User: The target is an HD domain-containing protein from an uncultured bacterium: MSNIVNQATEFAKAEYAKHDPMHRWDHVEQVMDMALYLEDFYRDETDPEVLRLAVIFHDIWYENYDEHADRSVDVAIDFLKIKSYPEEKIALVTRAMLDHSWPHRRRDWDSRTMEWKIIYDSDKFHLALSPSWYDKYFSQLYLPETKIKVQEKRNEILC
The starting minibinder is: MKVEIERITRYGLPVAEVELLDDDDDDPENNIVNFVIDENGKLWVVAERKFSDELIEELKKLI

Structure prediction before any mutation:
């Protein structure tokens, strides 16, 4: 566990507390749990610190859906620069945070980093579990490990 | 107006999740309005885009 991740966590908890109940720290914890599960399958392709920072910051600004990704990136850059975090790693964090808006984001799937793909799947995981949303979200998941986990959980629920 | 309402629990809170069935927005999340009552009894309207006050008031009558 790195000092920058701990510092980001303390800062972020205060910011997420200001949001609506659907976008508070509980949401970040839910996304983080799934992201860390997926990380295990892709350790050689992920920077653990970049992944954790990107999850922490991905919804930190949330006044509306259209701007939240861009404004959250602005918040992350400002925080990390103040902490003198290396510019190259800041760029990796921001790249992992890229706007997850459908469909514009999916047009660039091949250019996305592994951290981005993990966060996208982790953010949509619970929607893909829902009977109402399965048909809309399952095919949009990128990673086979996410799809397998969705199927396992749905089989447990249906049984 | 055609809607589907699902009553669920998210983060320990009661949520009425309303899907707008007449909307053909390409982003499925844009068709959702969540009505959430927090621990203090405050009603939050959570959506991924702005909806008119008239629409929100109509949806409140259904939940």
């Amino acid at each position: 566990m790195s000092n920058i991740v701990n510092q980001a966590t303390e800062f972020a908890k205060a910011e997420y507390a200001k949001h609506d109940p659907m976008h508070r720290w509980d949401h970040v914890e839910q996304v983080m749990d799934m992201a860390l599960y997926l990380e295990d399958f892709y350790r050689d392709e992920t920077d653990p610190e970049v992944l954790r920072l990107a999850v922490i910051f991905h919804d930190i600004w949330y006044e509306n859906y259209d701007e939240h990704a861009d404004r959250s990136v602005d918040v992350a850059i400002d925080f990390l620069k103040i902490k003198s975090y290396p510019e190259e790693k800041i760029a990796l964090v921001t790249r992992a945070m890229l706007d997850h808006s459908w469909p514009h984001r999916r047009r660039d799937w091949d250019s996305r980093t592994m951290e981005w793909k993990i966060i996208y799947d982790s953010d949509k995981f619970h929607l893909a579990l829902s009977p109402s949303w399965y048909d809309k979200y399952f095919s949009q998941l990128y990673l086979p490990e996410t799809k397998i986990k969705v199927q396992e959980k749905r089989n447990e629920i249906l049984c | 107006m055609k809607v589907e309402i699902e009553r669920i629990t998210r983060y320990g809170l009661p949520v009425a999740e309303v899907e707008l069935l007449d909307d053909d927005d390409d982003d499925p999340e844009n068709n959702i309005v969540n009505f959430v009552i927090d621990e203090n009894g405050k009603l939050w309207v959570v959506a991924e885009r702005k909806f008119s006050d008239e629409l929100i008031e109509e949806l409140k009558k259904l939940i």
Where do they meet?

Advisor: The binder's strands cover target loop residues D20, P21 and M22 and reach target S132, W133 and K136. Its loops meet helical target residues, including H27, Y65 and K124. All structures and binding effects here are computed, so experiments might show something different.

User: Call the best design so far the template. What do the binder swaps E29->D and E48->R do?

Advisor: They are predicted to impair binding. In the template's loops, E29 forms a salt bridge with target K124, and E48 hydrogen-bonds to target Y62. The mutant cannot be placed reliably, so its new contacts are unknown.

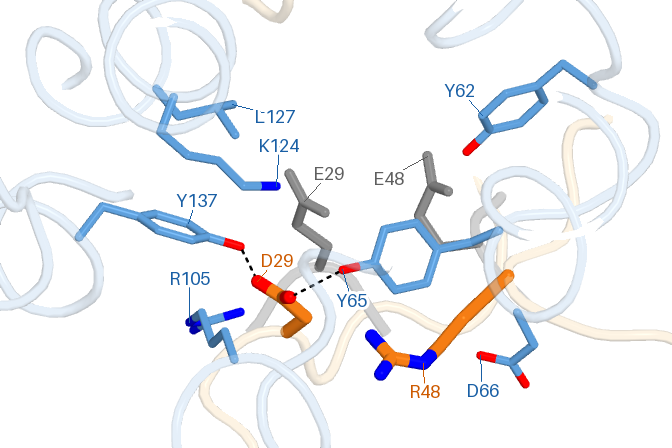
E29->D and E48->R, with old side chains gray, new ones orange, and target residues including Y62, Y65 and K124 blue. Each close-up shows one of several predicted models, with close polar atoms joined by dashes; the text follows the consensus of the predictions, so the two can differ.

User: What about R10->K with E17->I?

Advisor: Computed binding holds about level, and the template stays. On strand 1, lysine rests against target M22 as arginine does. On strand 2, isoleucine trades a hydrogen bond to target W133 for nonpolar packing, which may compensate.

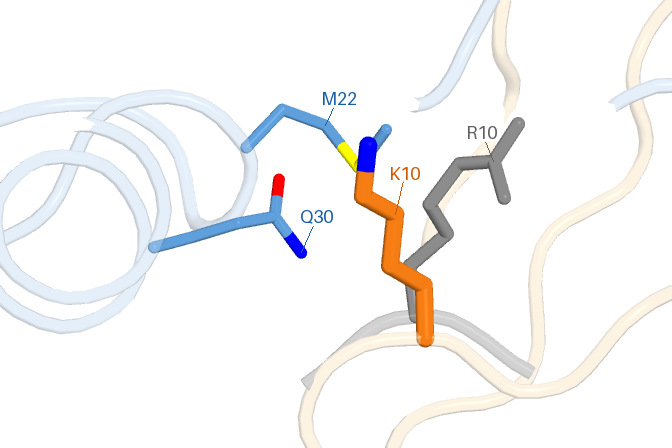
R10->K beside target M22 and Q30.

User: And Y11->N, E29->S and I32->L?

Advisor: Predicted binding is weaker. Binder loop residue Y11 lies against target M22, D26 and H27, hydrogen-bonding to H27 and Q30. Asparagine probably cannot cover that surface, but the mutant's position is uncertain, and the other swaps alter partners of target K124 and W133.

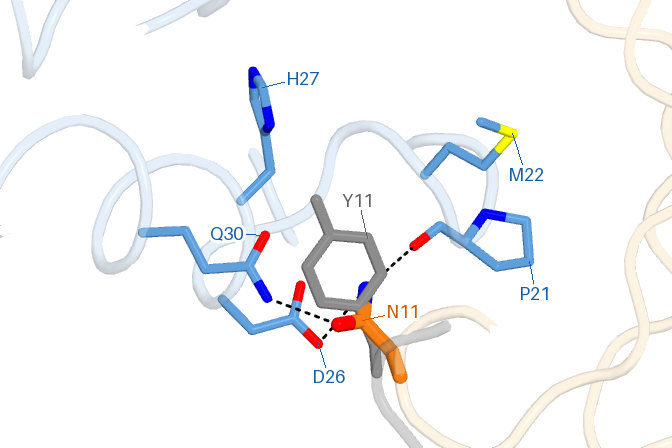
Y11->N among target M22, D26, H27 and Q30.

User: How do E6->D and E17->L fare?

Advisor: They are predicted to destabilize the complex greatly. The template's strand glutamates hydrogen-bond to target S132 and W133. Aspartate is shorter and leucine's side chain cannot hydrogen-bond, but without a dependable structure the cause stays open.

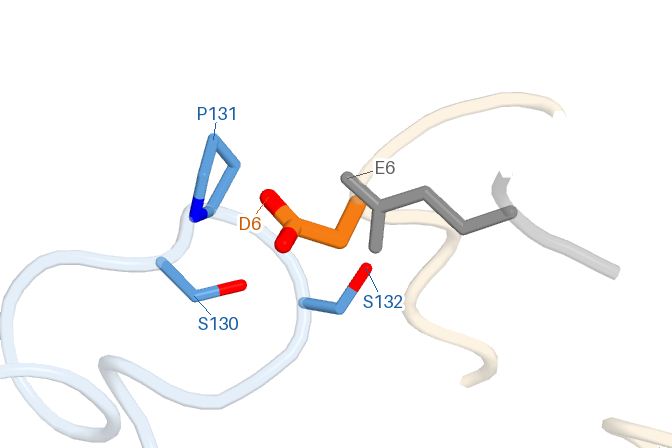
E6->D, overlaid on the template's pose, near target S130, P131 and S132.

User: What happens with E17->F and D38->W?

Advisor: Computed binding drops sharply. Phenylalanine removes the group that bonds to target W133, and tryptophan adds bulk where strand 3 grazes target P21. Crowding is possible, though no clear arrangement emerges.

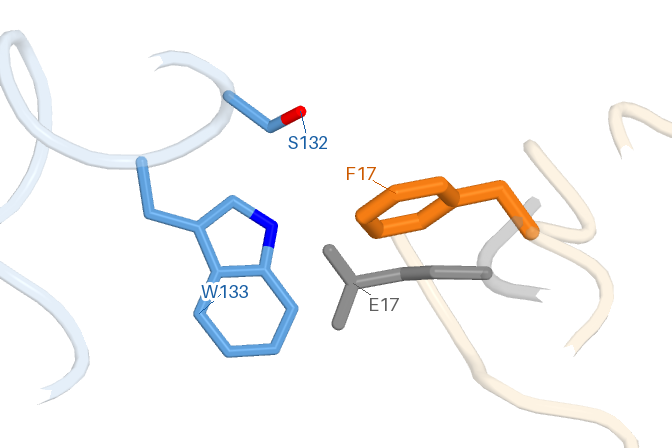
E17->F beside target S132 and W133.

User: And E4->S, P28->A and V46->A?

Advisor: This mutant's predicted binding is weaker. Binder loop residue P28 touches target W102, W133, K136 and Y137, whereas alanine loses the tryptophans. On strand 4, A46 still meets target D20 and M22, and binder position 4 has no lasting contact either way. Less buried surface may explain the decline.

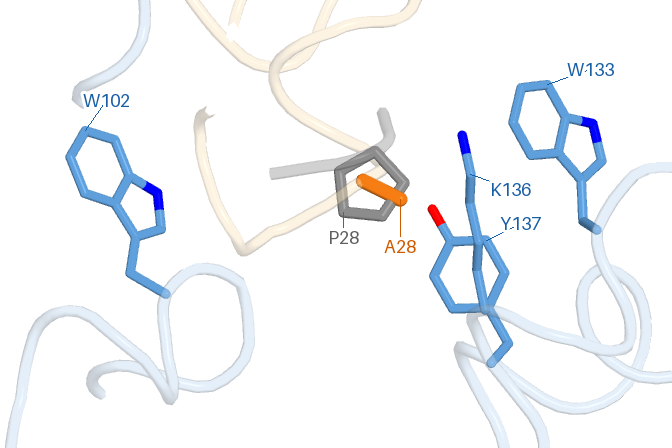
P28->A with target W102, W133, K136 and Y137.

User: What of R10->K, Y11->F and N30->T?

Advisor: Predicted binding is essentially unchanged. Binder K10 keeps target M22, while T30 gives up a faint contact with target Y65. Phenylalanine covers tyrosine's patch without its hydrogen bonds, suggesting that the ring matters more than the hydroxyl.

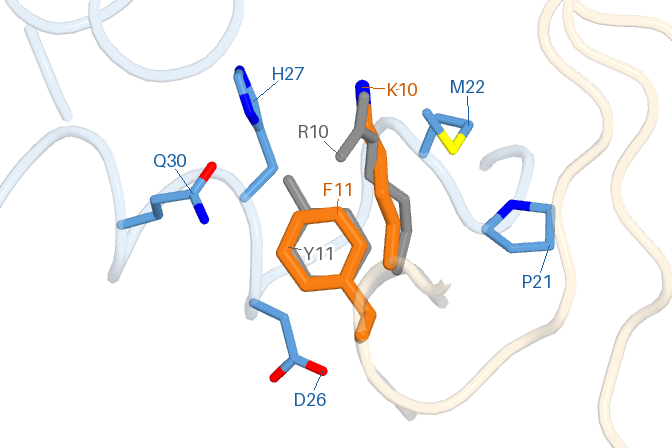
Y11->F and R10->K near target M22, H27 and Q30.

User: Suppose Y11->F comes with D27->W?

Advisor: Computed binding hardly moves. Binder F11 again fills the same patch. Tryptophan at binder loop position 27 keeps aspartate's contact with target W102 but loses its hydrogen bond to target Y65.

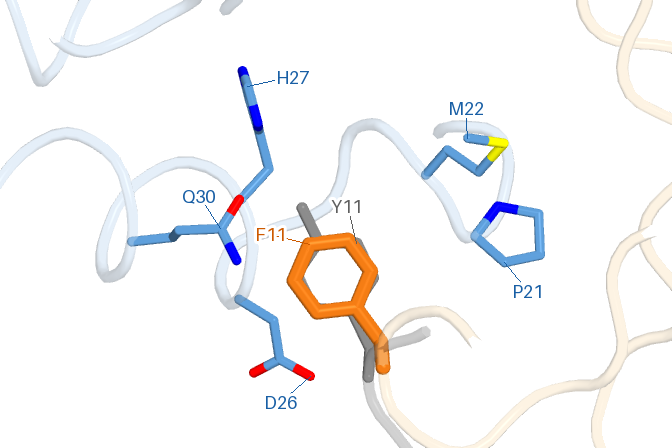
Y11->F against target M22, D26, H27 and Q30.

User: How about I32->R, D38->L and E39->M?

Advisor: Together they are predicted to impair binding severely. I32, on strand 3, leans on target W133, while binder D38 and E39 skim target P21 and R24. A charge may suit isoleucine's nonpolar spot poorly, but there is no trustworthy pose to check.

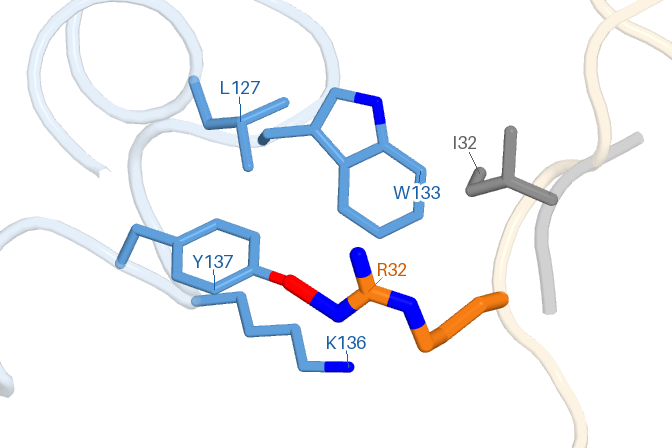
I32->R near target L127, W133, K136 and Y137.

User: And E6->K with D27->Q?

Advisor: Predicted binding stays about the same. The hydrogen bonds to target S132 and Y65 disappear, as does binder E29's salt bridge to target K124, so these polar links appear dispensable.

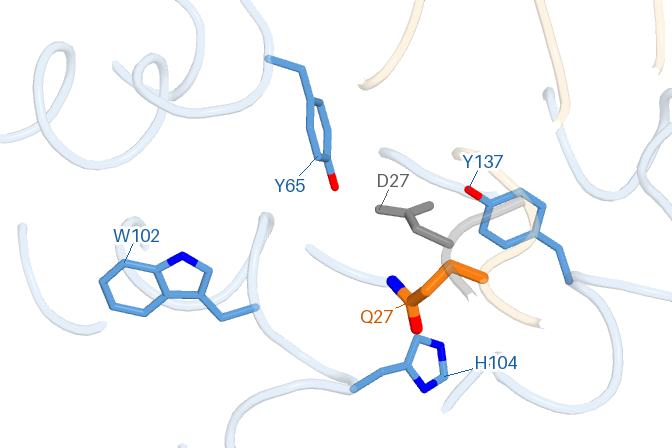
D27->Q with target Y65 and W102.

User: What do K2->E, A16->V and E48->R give?

Advisor: They are predicted to stabilize the complex greatly, and this mutant becomes the template. Binder R48 keeps glutamate's packing against target Y65 and hydrogen-bonds to it instead of Y62, despite the nearby positive charge of target K124. Binder positions 2 and 16 make no persistent target contact, though valine may steady strand 2. Since E48->R also appears in the unfavorable mutant with E29->D, it cannot take sole credit.

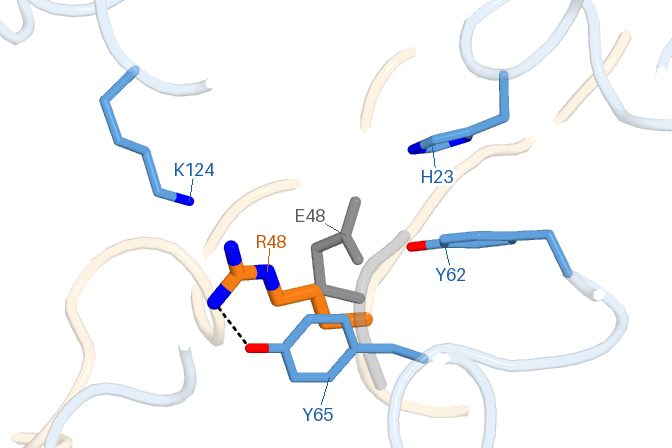
E48->R among target H23, Y62, Y65 and K124.

User: What follows from E29->G and N34->T?

Advisor: Computed binding goes up, and both swaps join the template. Glycine surrenders the salt bridge to target K124 and only brushes target W133 and Y137. On strand 3, threonine turns a marginal contact with target M22 into packing. Binder V15 also reaches M22 as V46 leaves it, and binder R48 now hydrogen-bonds to target Y137 rather than Y65. A closer fit around M22 or a freer loop could be responsible.

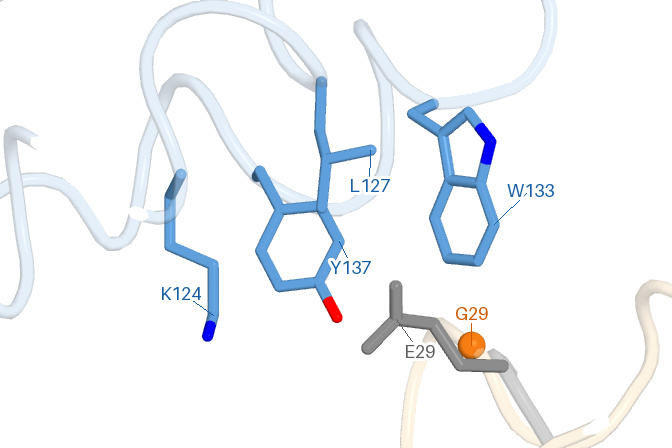
E29->G near target K124, L127, W133 and Y137.

User: And Y11->N, G29->L and R48->V?

Advisor: Predicted binding is much weaker. The mutant lacks the ring facing target H27 and the arginine reaching target Y65, W133 and Y137, and it adds bulk at the loop glycine. Any of these may matter, as its placement is unresolved.

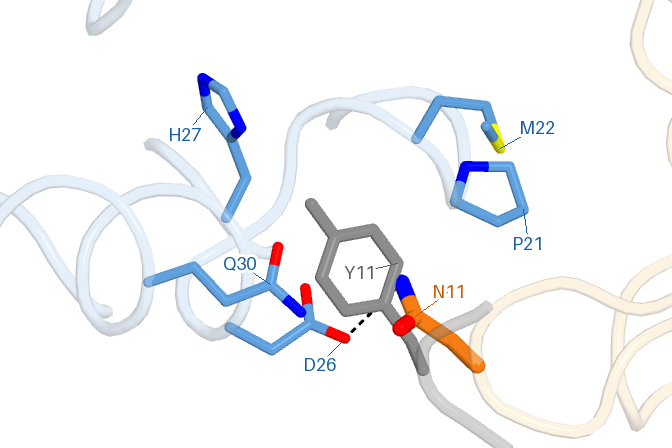
Y11->N beside target M22, D26, H27 and Q30.

User: How do E19->A, A47->G and R48->I compare?

Advisor: Computed binding goes down steeply. On strand 2, A19 touches target W133 but forfeits the salt bridge to target K136. Binder I48 keeps target Y65 while losing W133 and Y137, and binder G47, like alanine, just grazes Y65. Losing the long, charged side chains plausibly costs most.

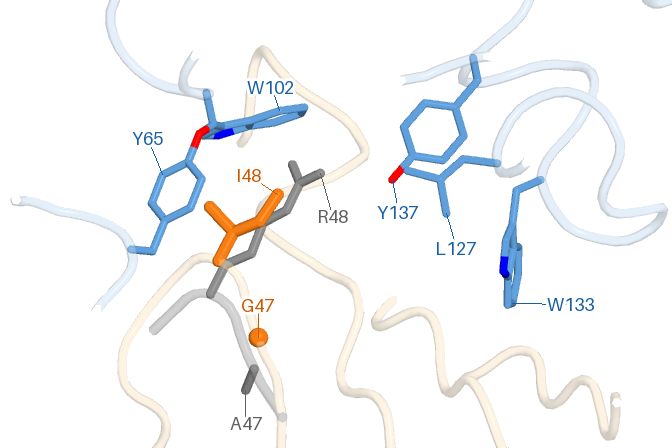
R48->I and A47->G with target Y65, W133 and Y137.

User: What about Y11->F, L13->F and E19->R?

Advisor: These swaps are predicted to destabilize the complex. Binder F11 keeps its patch, and F13 on strand 2 still meets target P21. Binder R19 loses the bridge to target K136, which pairs with binder D27 instead, while binder R10 and V36 slip off target M22. With Y11->F tolerated elsewhere, the charge reversal is a reasonable suspect, though L13->F may contribute.

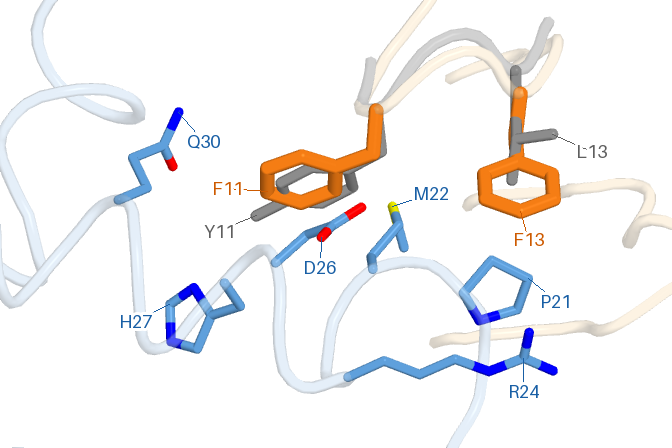
Y11->F and L13->F near target P21, M22 and H27.

User: And D38->V, V46->F and R48->L?

Advisor: Predicted binding is far weaker, with no well-defined complex. Leucine cannot reproduce arginine's hydrogen bond to target Y137, and phenylalanine may crowd target D20, where valine fits. Binder D38 has only a glancing contact with target P21 to lose.

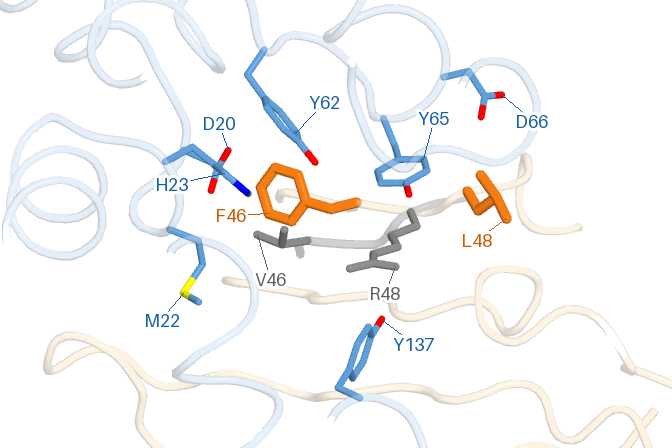
R48->L and V46->F among target D20, M22, Y65 and Y137.

User: What do E6->D and P28->A do?

Advisor: Computed binding is about level, so neither is kept. Binder D6 retains target P131 and adds a hydrogen bond to target S132. Alanine loosens proline's contact with target K136 and Y137, and binder T34 leaves target M22. New hydrogen bonds to K136 from binder N31 and the binder D26 backbone may offset that.

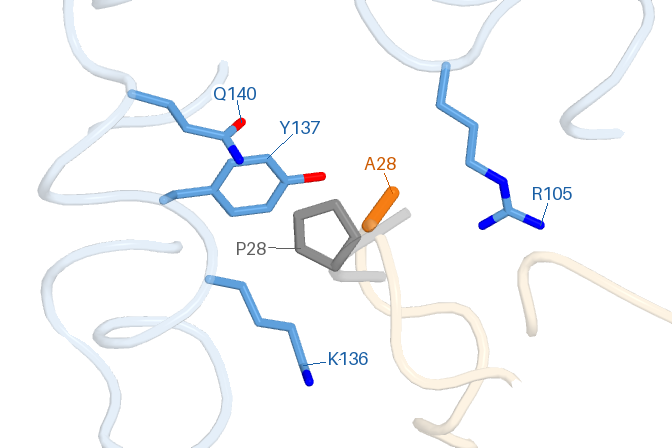
P28->A near target R105, K136, Y137 and Q140.

User: Which design is best overall?

Advisor: The template carrying K2->E, A16->V, E29->G, N34->T and E48->R, whose predicted binding is far stronger than the start's: MEVEIERITRYGLPVVEVELLDDDDDDPGNNIVTFVIDENGKLWVVARRKFSDELIEELKKLI

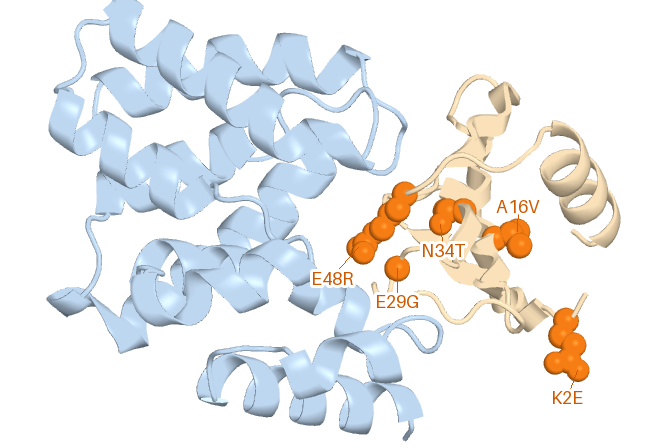
The whole final complex, with the target pale blue, the binder pale orange and the changed side chains as orange spheres.

User: What does this target want from a binder?

Advisor: The predictions favor largely nonpolar cover over target D20, P21 and M22, supplied by binder L13, V15, T34, V36, W44 and V46. Beside it, binder position 11 suits an aromatic ring, either tyrosine or phenylalanine. Across the site, they favor nonpolar I32 against target W133, acidic E19 opposite target K136, and long, hydrogen-bonding R48 among target Y65, W133 and Y137, with glycine at binder position 29. Binder positions 6, 10 and 27 tolerate some variation.

They argue against asparagine at binder position 11, arginine at 32, removing the acid at 19, and aliphatic replacements at 48. Each of those swaps comes with others, so these individual preferences remain inferences.